Substitutions in a nanobody against a helix-hairpin-helix protein

One glutamate, approached by much of a nanobody's CDR2, marks this site on the helix-hairpin-helix DNA-binding motif class 1 domain-containing protein of a BD1-7 clade bacterium. Nothing was measured in a laboratory: all structures and outcomes were computed. Residues are numbered sequentially along each chain, without an antibody scheme.

Target sequence: MINNAFHFGRNFALFVSLMAAMLTWAGKPVNVNEADAKVLADSLDGIGLKKAEAVVKYREEHGNFKAIKDLVNVKGIGEKTLAKNAEFIQL

Starting nanobody: QVQLQESGGGLVQAGGSLRLSCAASGTITGVLSTGWYRQAPGKEREFVATIFPSGAGRYADSVKGRFTISRDNAKNTVYLQMNSLKPEDTAVYYCAVIPVSPEVPDYWGQGTQVTVSS

Backbone model:
């Protein structure tokens, strides 16, 4: 009698793709016509509280933003900062 | 100067699919987004979808789940895959490149007709 046991060891290896080697800043969607400065600063990369206050001041003085690109008119917000945040900016 | 060439429009039955292409040529600097707008007869031009430099897409509610925007950087081309087409999707579709600089006007294609028959 052949007594070879078939060993089907099922090692469940969950391949967890480890993305921890990339430091990713994860932006948050934010309405730039409605959010206060603290929320803006928490939501957008490269926009700290002073720049966020400038955003709020700009919209109070000039009215609501009509297009995302209009944010370059805010002091301290350049084209690079705007381009990297564009996908999170809601009007 | 940027020149945009749309293609892929045509006549399709409801429930069908089309893929629009927007090939860009010329010098492109500082792009905020590239996307698609549409204008049906007697209506205002409306936003459809856009793709950001990160590759993330944003969609109008009326097309979410049916349309997918994508980009092929090697071909300098943006695509709009349109599935589950409805007669209400009938319009001229325009490709647009939105520069980040406020001093540079937006670039628009000439449009491609999409007609969805019932």
């Amino acid at each position: 009698m052949i007594n070879n046991a078939f060993h089907f060891g099922r090692n469940f290896a969950l391949f967890v793709s480890l993305m921890a080697a990339m430091l990713t800043w994860a932006g948050k969607p934010v309405n730039v016509n409605e959010a206060d400065a603290k929320v803006l600063a928490d939501s957008l990369d490269g926009i700290g509280l002073k720049k966020a206050e400038a955003v709020v001041k700009y919209r109070e003085e000039h009215g609501n933003f009509k297009a995302i690109k209009d944010l370059v008119n805010v002091k301290g917000i350049g084209e690079k900062t705007l381009a990297k945040n564009a996908e999170f900016i809601q009007l | 100067q940027v020149q945009l060439q749309e293609s892929g429009g045509g006549l399709v039955q409801a429930g069908g699919s089309l893929r629009l292409s927007c090939a860009a040529s010329g010098t492109i600097t500082g792009v905020l987004s590239t996307g698609w707008y549409r204008q049906a007869p007697g209506k205002e031009r409306e936003f459809v979808a856009t793709i950001f430099p990160s590759g993330a897409g944003r969609y109008a509610d009326s097309v979410k789940g049916r349309f997918t925007i994508s980009r092929d950087n090697a071909k300098n081309t943006v695509y709009l895959q349109m599935n589950s087409l409805k007669p209400e999707d009938t319009a001229v579709y325009y490709c647009a490149v939105i520069p980040v600089s406020p001093e540079v006007p937006d670039y628009w294609g000439q449009g491609t007709q999409v007609t969805v028959s019932s």

That glutamate, E87, lay against the binder's F52, S54, A56 and R58. Nearby, L32 of CDR1 rested on the target's I68, K69, L82 and A86, while CDR3 reached K69, V72, E79 and L82. Each step modified the parent sequence, meaning the best design up to then. All substitutions were in the binder.

Step 1. R58D with D106T made the modelled interaction much weaker. R58 in CDR2 had hydrogen-bonded to the backbone of target E87 and I89, and D106 in CDR3 had formed a salt bridge with target K69. The variant could not be placed reliably. Aspartate cannot donate arginine's hydrogen bonds and threonine has no charge, so either could have been responsible.

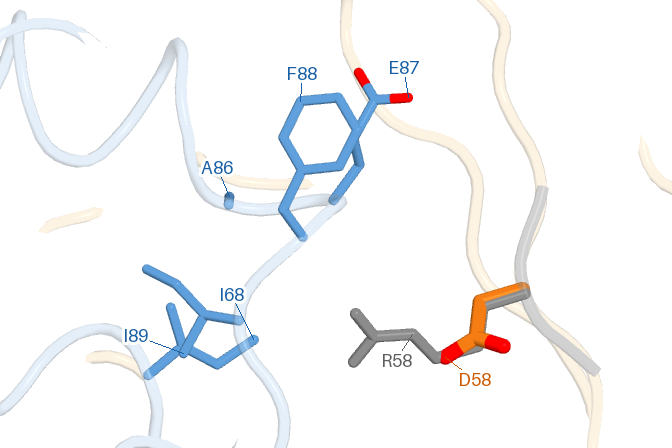
R58D overlaid on the parent's pose near I68, A86, E87, F88 and I89, with the old side chain gray, the new one orange and target residues blue. Here and below, any dashes link polar atoms that lie close in one sampled model; the text counts only contacts that most of the models share.

Step 2. G30K with P99R gave a predicted gain. In CDR1, glycine had made no lasting contact, whereas K30 formed a salt bridge with target E79. Position 99 in CDR3 only grazed target K69, before and after, though neighbouring contacts rearranged and V100 left target L82. The new charge pair is a plausible cause, but it was not isolated. Both substitutions entered the parent sequence.

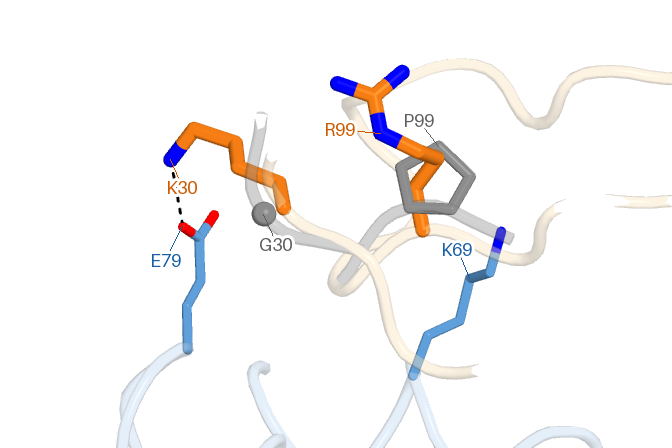
G30K and P99R beside target K69 and E79.

Step 3. F52Y with S54Y was predicted to impair binding severely. F52 had packed against target A86 and E87, and S54 had hydrogen-bonded to E87. With both enlarged, no dependable pose emerged, suggesting limited room under CDR2.

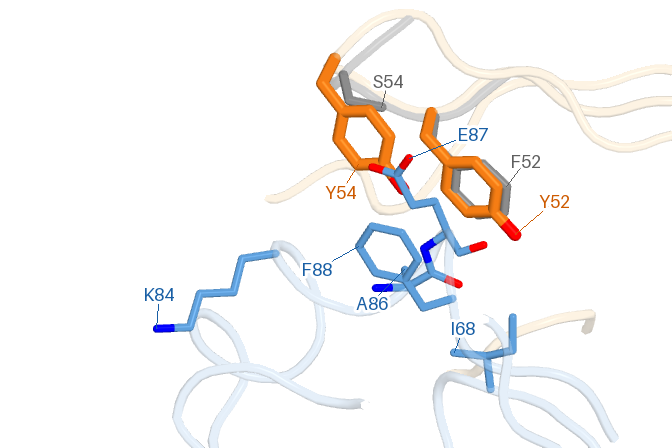
F52Y and S54Y overlaid on the parent's pose near I68, K84, A86, E87 and F88.

Step 4. G57T left predicted binding essentially unchanged. Neither residue at this CDR2 position made steady contact with the target, and the parent sequence was retained.

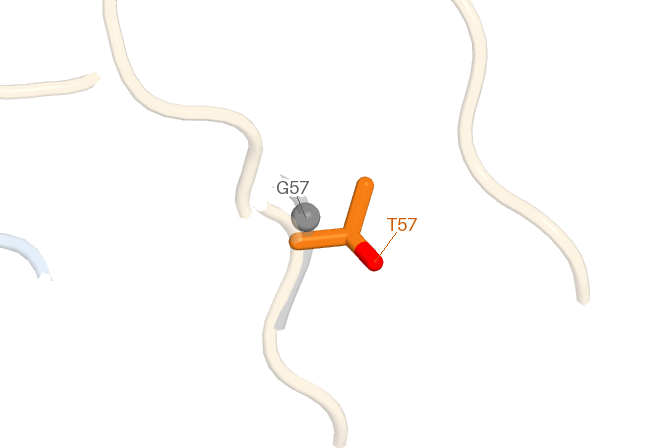
G57T, with no target residue close enough to draw.

Step 5. K30W with P102T produced a large predicted loss. Tryptophan could not keep the salt bridge to target E79, and threonine replaced a CDR3 proline that had rested on target K69 and may have stiffened the loop. No trustworthy pose remained to help separate these effects.

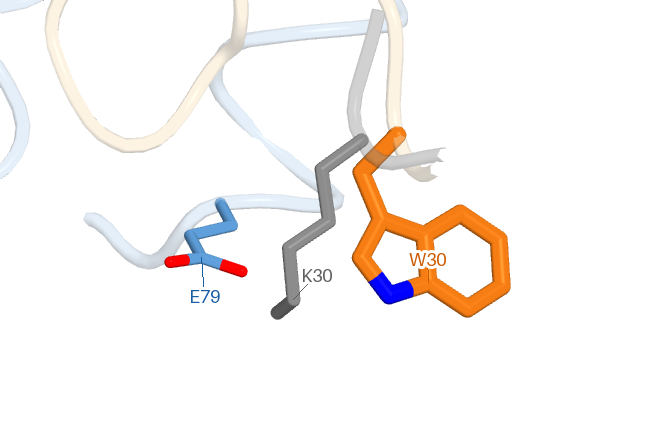
K30W overlaid on the parent's pose near E79.

Step 6. With R99Y, predicted binding was weaker. Arginine had scarcely reached target K69, while Y99 made a backbone-mediated hydrogen bond to it. Elsewhere, V100 regained target L82 and P102 regained V72, but L32 lost L82 and S101 lost V72. These mixed changes do not clearly explain the decline.

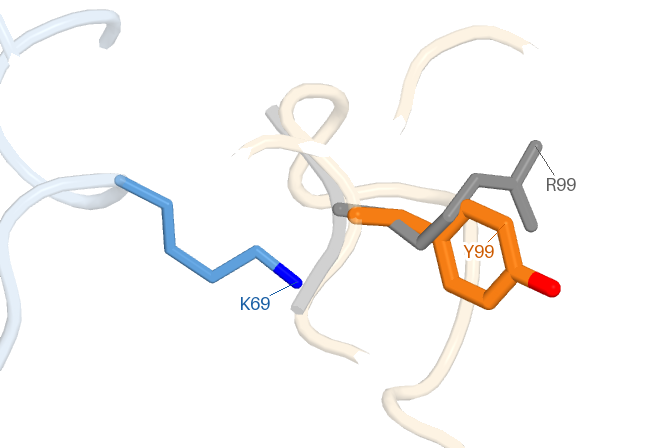
R99Y beside target K69.

Step 7. F52G with R58Q greatly weakened the modelled interaction. Glycine removed the ring that covered target A86 and E87. Glutamine, shorter than arginine and uncharged, may have been unable to hold the backbone of E87 and I89. The complex could not be modelled with confidence.

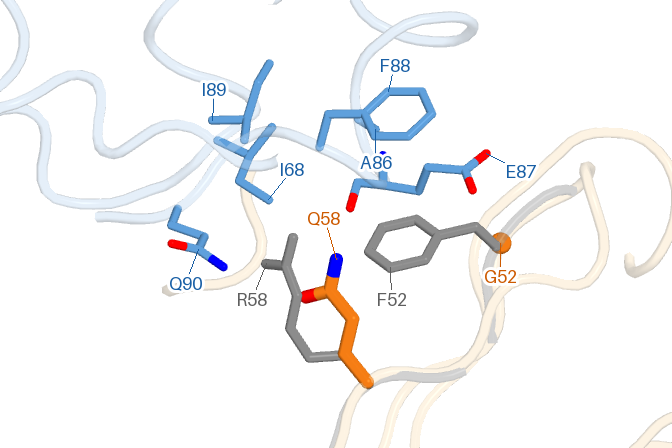
F52G and R58Q overlaid on the parent's pose near I68 and A86 through Q90.

Step 8. S54H was predicted to impair binding sharply. This single change left no reliable pose. Serine had hydrogen-bonded to target E87, and although histidine can also donate a hydrogen bond, the site probably needed a small donor in just that place.

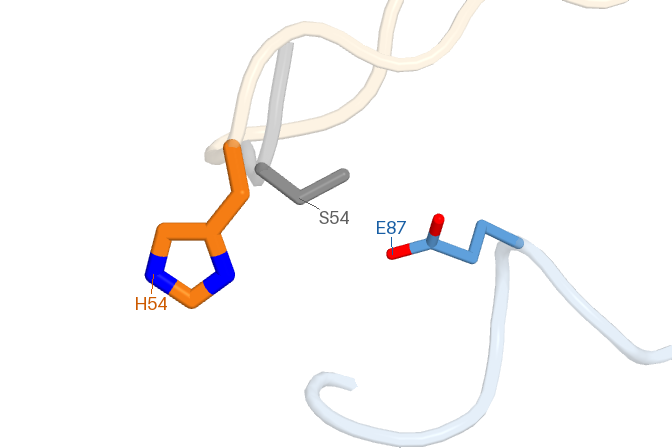
S54H overlaid on the parent's pose near E87.

Step 9. K30G with S101D made predicted binding far weaker. G30 no longer engaged target E79. S101, which had lain against target V72, became an aspartate close to that same glutamate. An attraction was thus removed and a likely repulsion added, in unknown proportions.

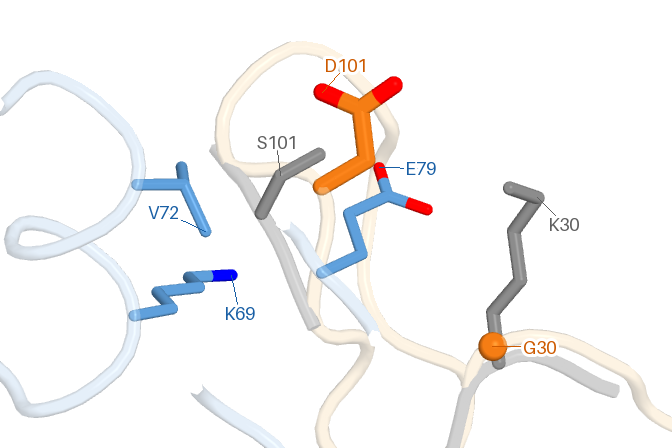
K30G and S101D near target K69, V72 and E79.

Step 10. F52H with S54G brought a large predicted loss. Histidine offered target A86 and E87 a smaller, more polar ring, and glycine lacked the hydroxyl that had bonded to E87. Either might account for the absence of a credible pose.

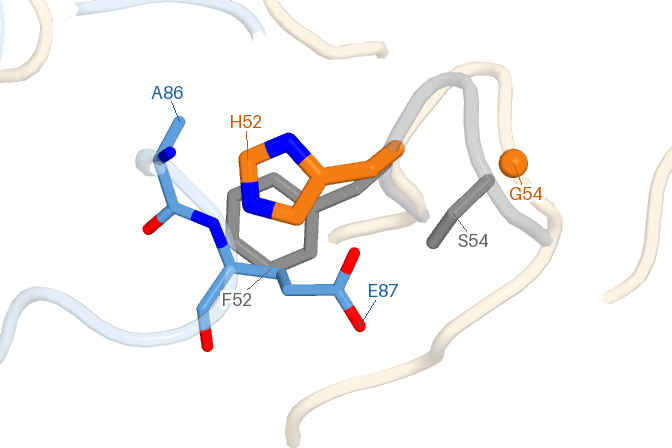
F52H and S54G overlaid on the parent's pose near A86 and E87.

Step 11. F52Y, now alone, made the modelled interaction much weaker. One added hydroxyl was enough to leave the pose uncertain, so step 3 did not need S54Y to explain it. The surface at target A86 and E87 appeared to fit the plain phenyl ring closely.

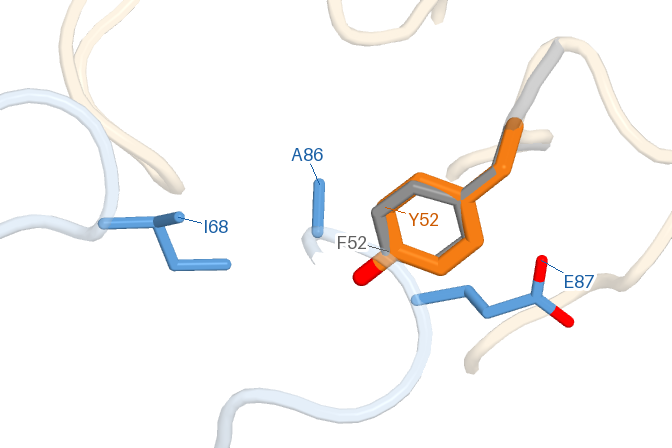
F52Y overlaid on the parent's pose near I68, A86 and E87.

Step 12. V100L with P105D was predicted to improve binding. In CDR3, valine had packed only against target E79, whereas the longer leucine also reached L82 and A83. Position 105 had no steady contact in either form, and A56 and S101 lost their packing on target E87 and V72. Fuller nonpolar coverage is the likelier explanation, although P105D may have contributed. Both were carried forward.

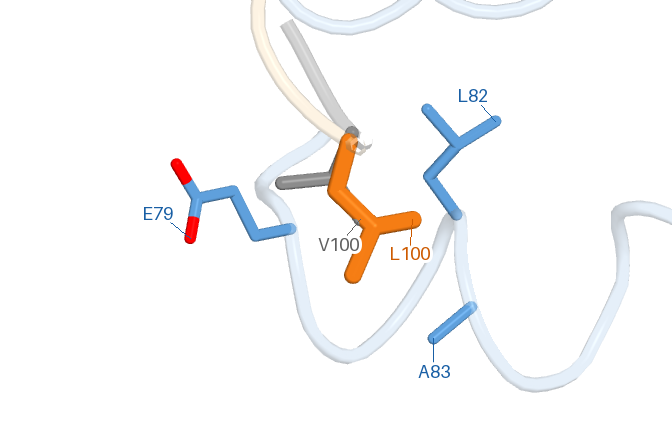
V100L beside target E79, L82 and A83.

Step 13. F52R with R58M led to far weaker predicted binding. A flexible, charged chain replaced the ring on target A86 and E87, and methionine could not reproduce arginine's hydrogen bonds to the target backbone. No convincing pose was found, despite the positive charge introduced where F52 had met E87.

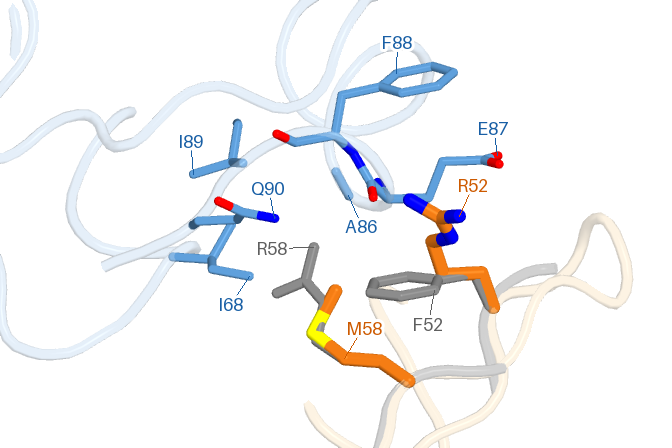
F52R and R58M overlaid on the parent's pose near I68 and A86 through Q90.

Step 14. I98A had no appreciable predicted effect. This CDR3 isoleucine had only brushed target K69, and alanine made no steady contact. L32 slipped off K69, while V104 regained a backbone hydrogen bond to it and A56 returned to target E87. The parent sequence kept I98.

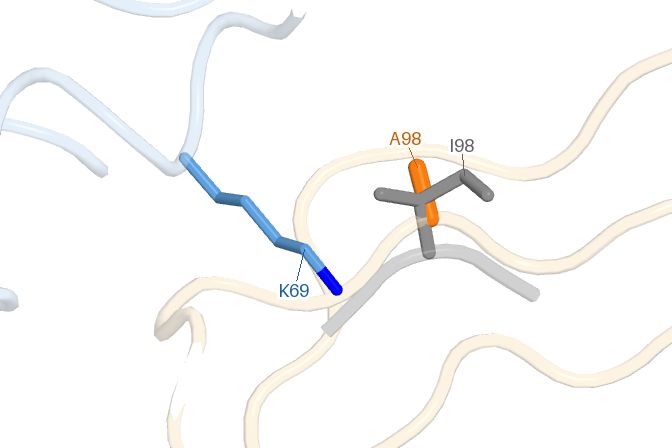
I98A near target K69.

Step 15. I98Y gave a predicted loss. Tyrosine also made no steady target contact, and again L32 left K69 while A56 met E87. Because alanine had caused these shifts without penalty, they do not explain the result. The bulky ring may have disturbed the loop.

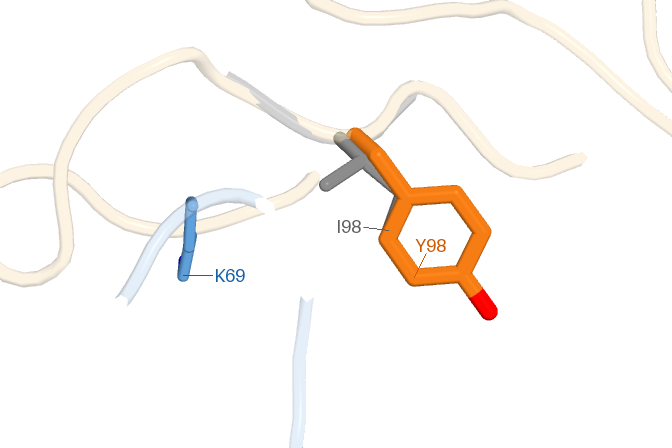
I98Y near target K69.

Step 16. F52I with R58M was predicted to impair binding greatly. Isoleucine kept position 52 nonpolar but lacked the flat face presented to target A86 and E87. Methionine again removed the hydrogen bonds to the backbone of E87 and I89. The pose was unreliable, and the two effects could not be separated.

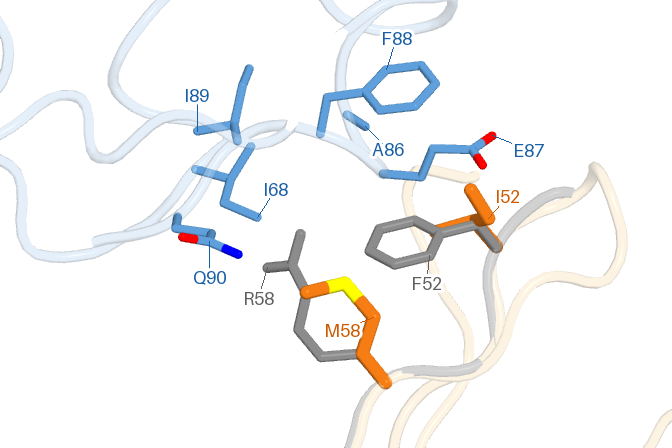
F52I and R58M overlaid on the parent's pose near I68 and A86 through Q90.

Step 17. With E103R, the modelled interaction became stronger. The CDR3 glutamate had made no lasting contact, whereas arginine hydrogen-bonded to target N73. Its length and donor groups probably let it reach a new partner while the other contacts held. R103 joined the parent sequence.

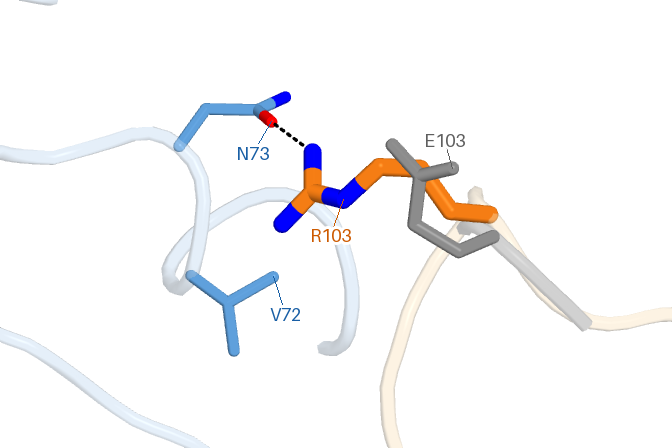
E103R beside target V72 and N73.

Step 18. L32Y with S54H caused a large predicted loss. L32 had sat among target I68, K69, L82 and A86, where tyrosine might be too big, and S54 had bonded to E87. No reliable pose resulted, but S54H had already done that alone, so little could be learned about position 32.

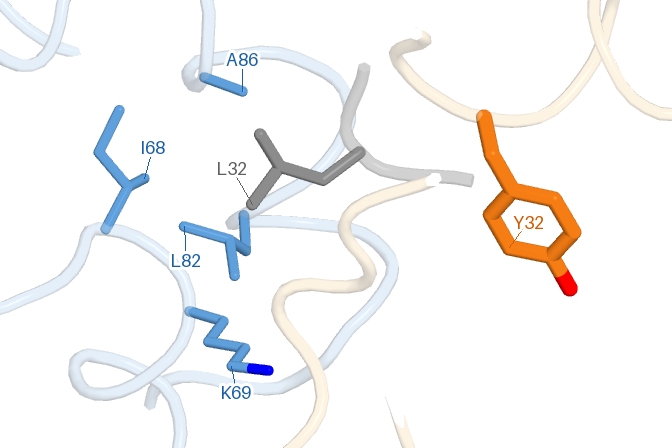
L32Y overlaid on the parent's pose near I68, K69, L82 and A86.

Step 19. I98T with L100I made predicted binding much weaker. T98 packed against target K69, which isoleucine had only skimmed, and I100 still touched E79, L82 and A83, but the nanobody shifted. Framework residues Y37 and F47 met target A67 and L91, and E44 formed a salt bridge with target K66. Meanwhile, K30 lost E79 and L32 lost I68. The framework contacts apparently did not compensate, and neither substitution could be singled out.

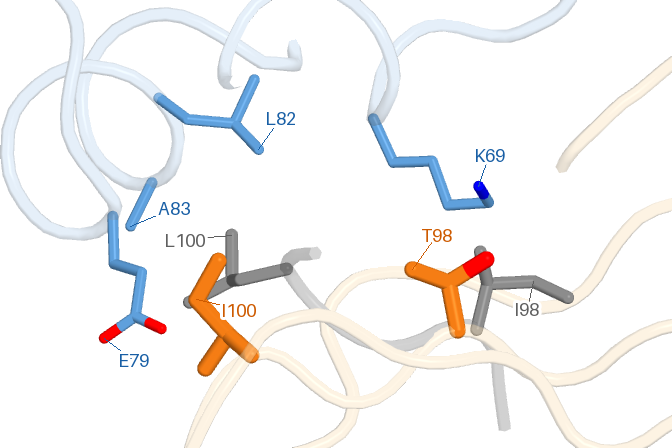
I98T and L100I near target K69, E79, L82 and A83.

The best design overall came from step 17 and carried G30K, P99R, V100L, E103R and P105D. Its interface was modelled with confidence, and its predicted binding was far stronger than that of the starting nanobody.

Final nanobody: QVQLQESGGGLVQAGGSLRLSCAASGTITKVLSTGWYRQAPGKEREFVATIFPSGAGRYADSVKGRFTISRDNAKNTVYLQMNSLKPEDTAVYYCAVIRLSPRVDDYWGQGTQVTVSS

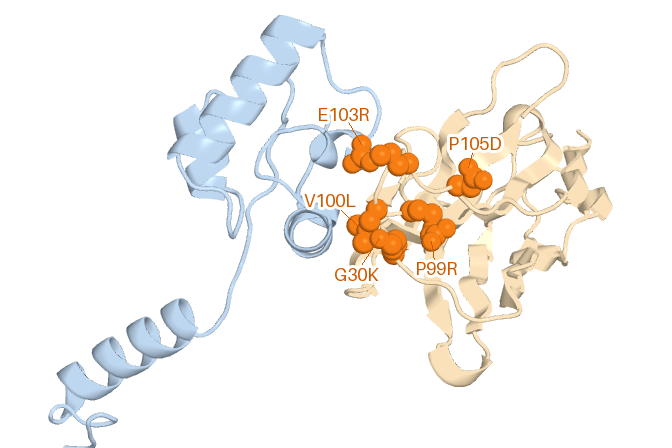
The final complex, with the target pale blue, the binder pale orange and side chains that differ from the start shown as orange spheres.

For this target, the predictions favor a closely fitted CDR2 around A86, E87 and I89: phenylalanine at binder position 52, a small hydrogen-bonding serine at 54 and arginine at 58. Single substitutions support the first two, whereas R58 was only changed alongside other residues. Leucines at 32 and 100 suit the largely nonpolar surface of target I68, L82, A83 and A86, with P102 resting on K69 and V72. Around this core, the predictions favor complementary polar partners: K30 for target E79, R103 for N73 and D106 for K69. Of these, only R103 was tested alone.

The models argue against tyrosine at binder positions 52, 98 or 99 and histidine at 54. Less directly, they discourage removing the positive charge beside target E79 or placing an acidic side chain near it.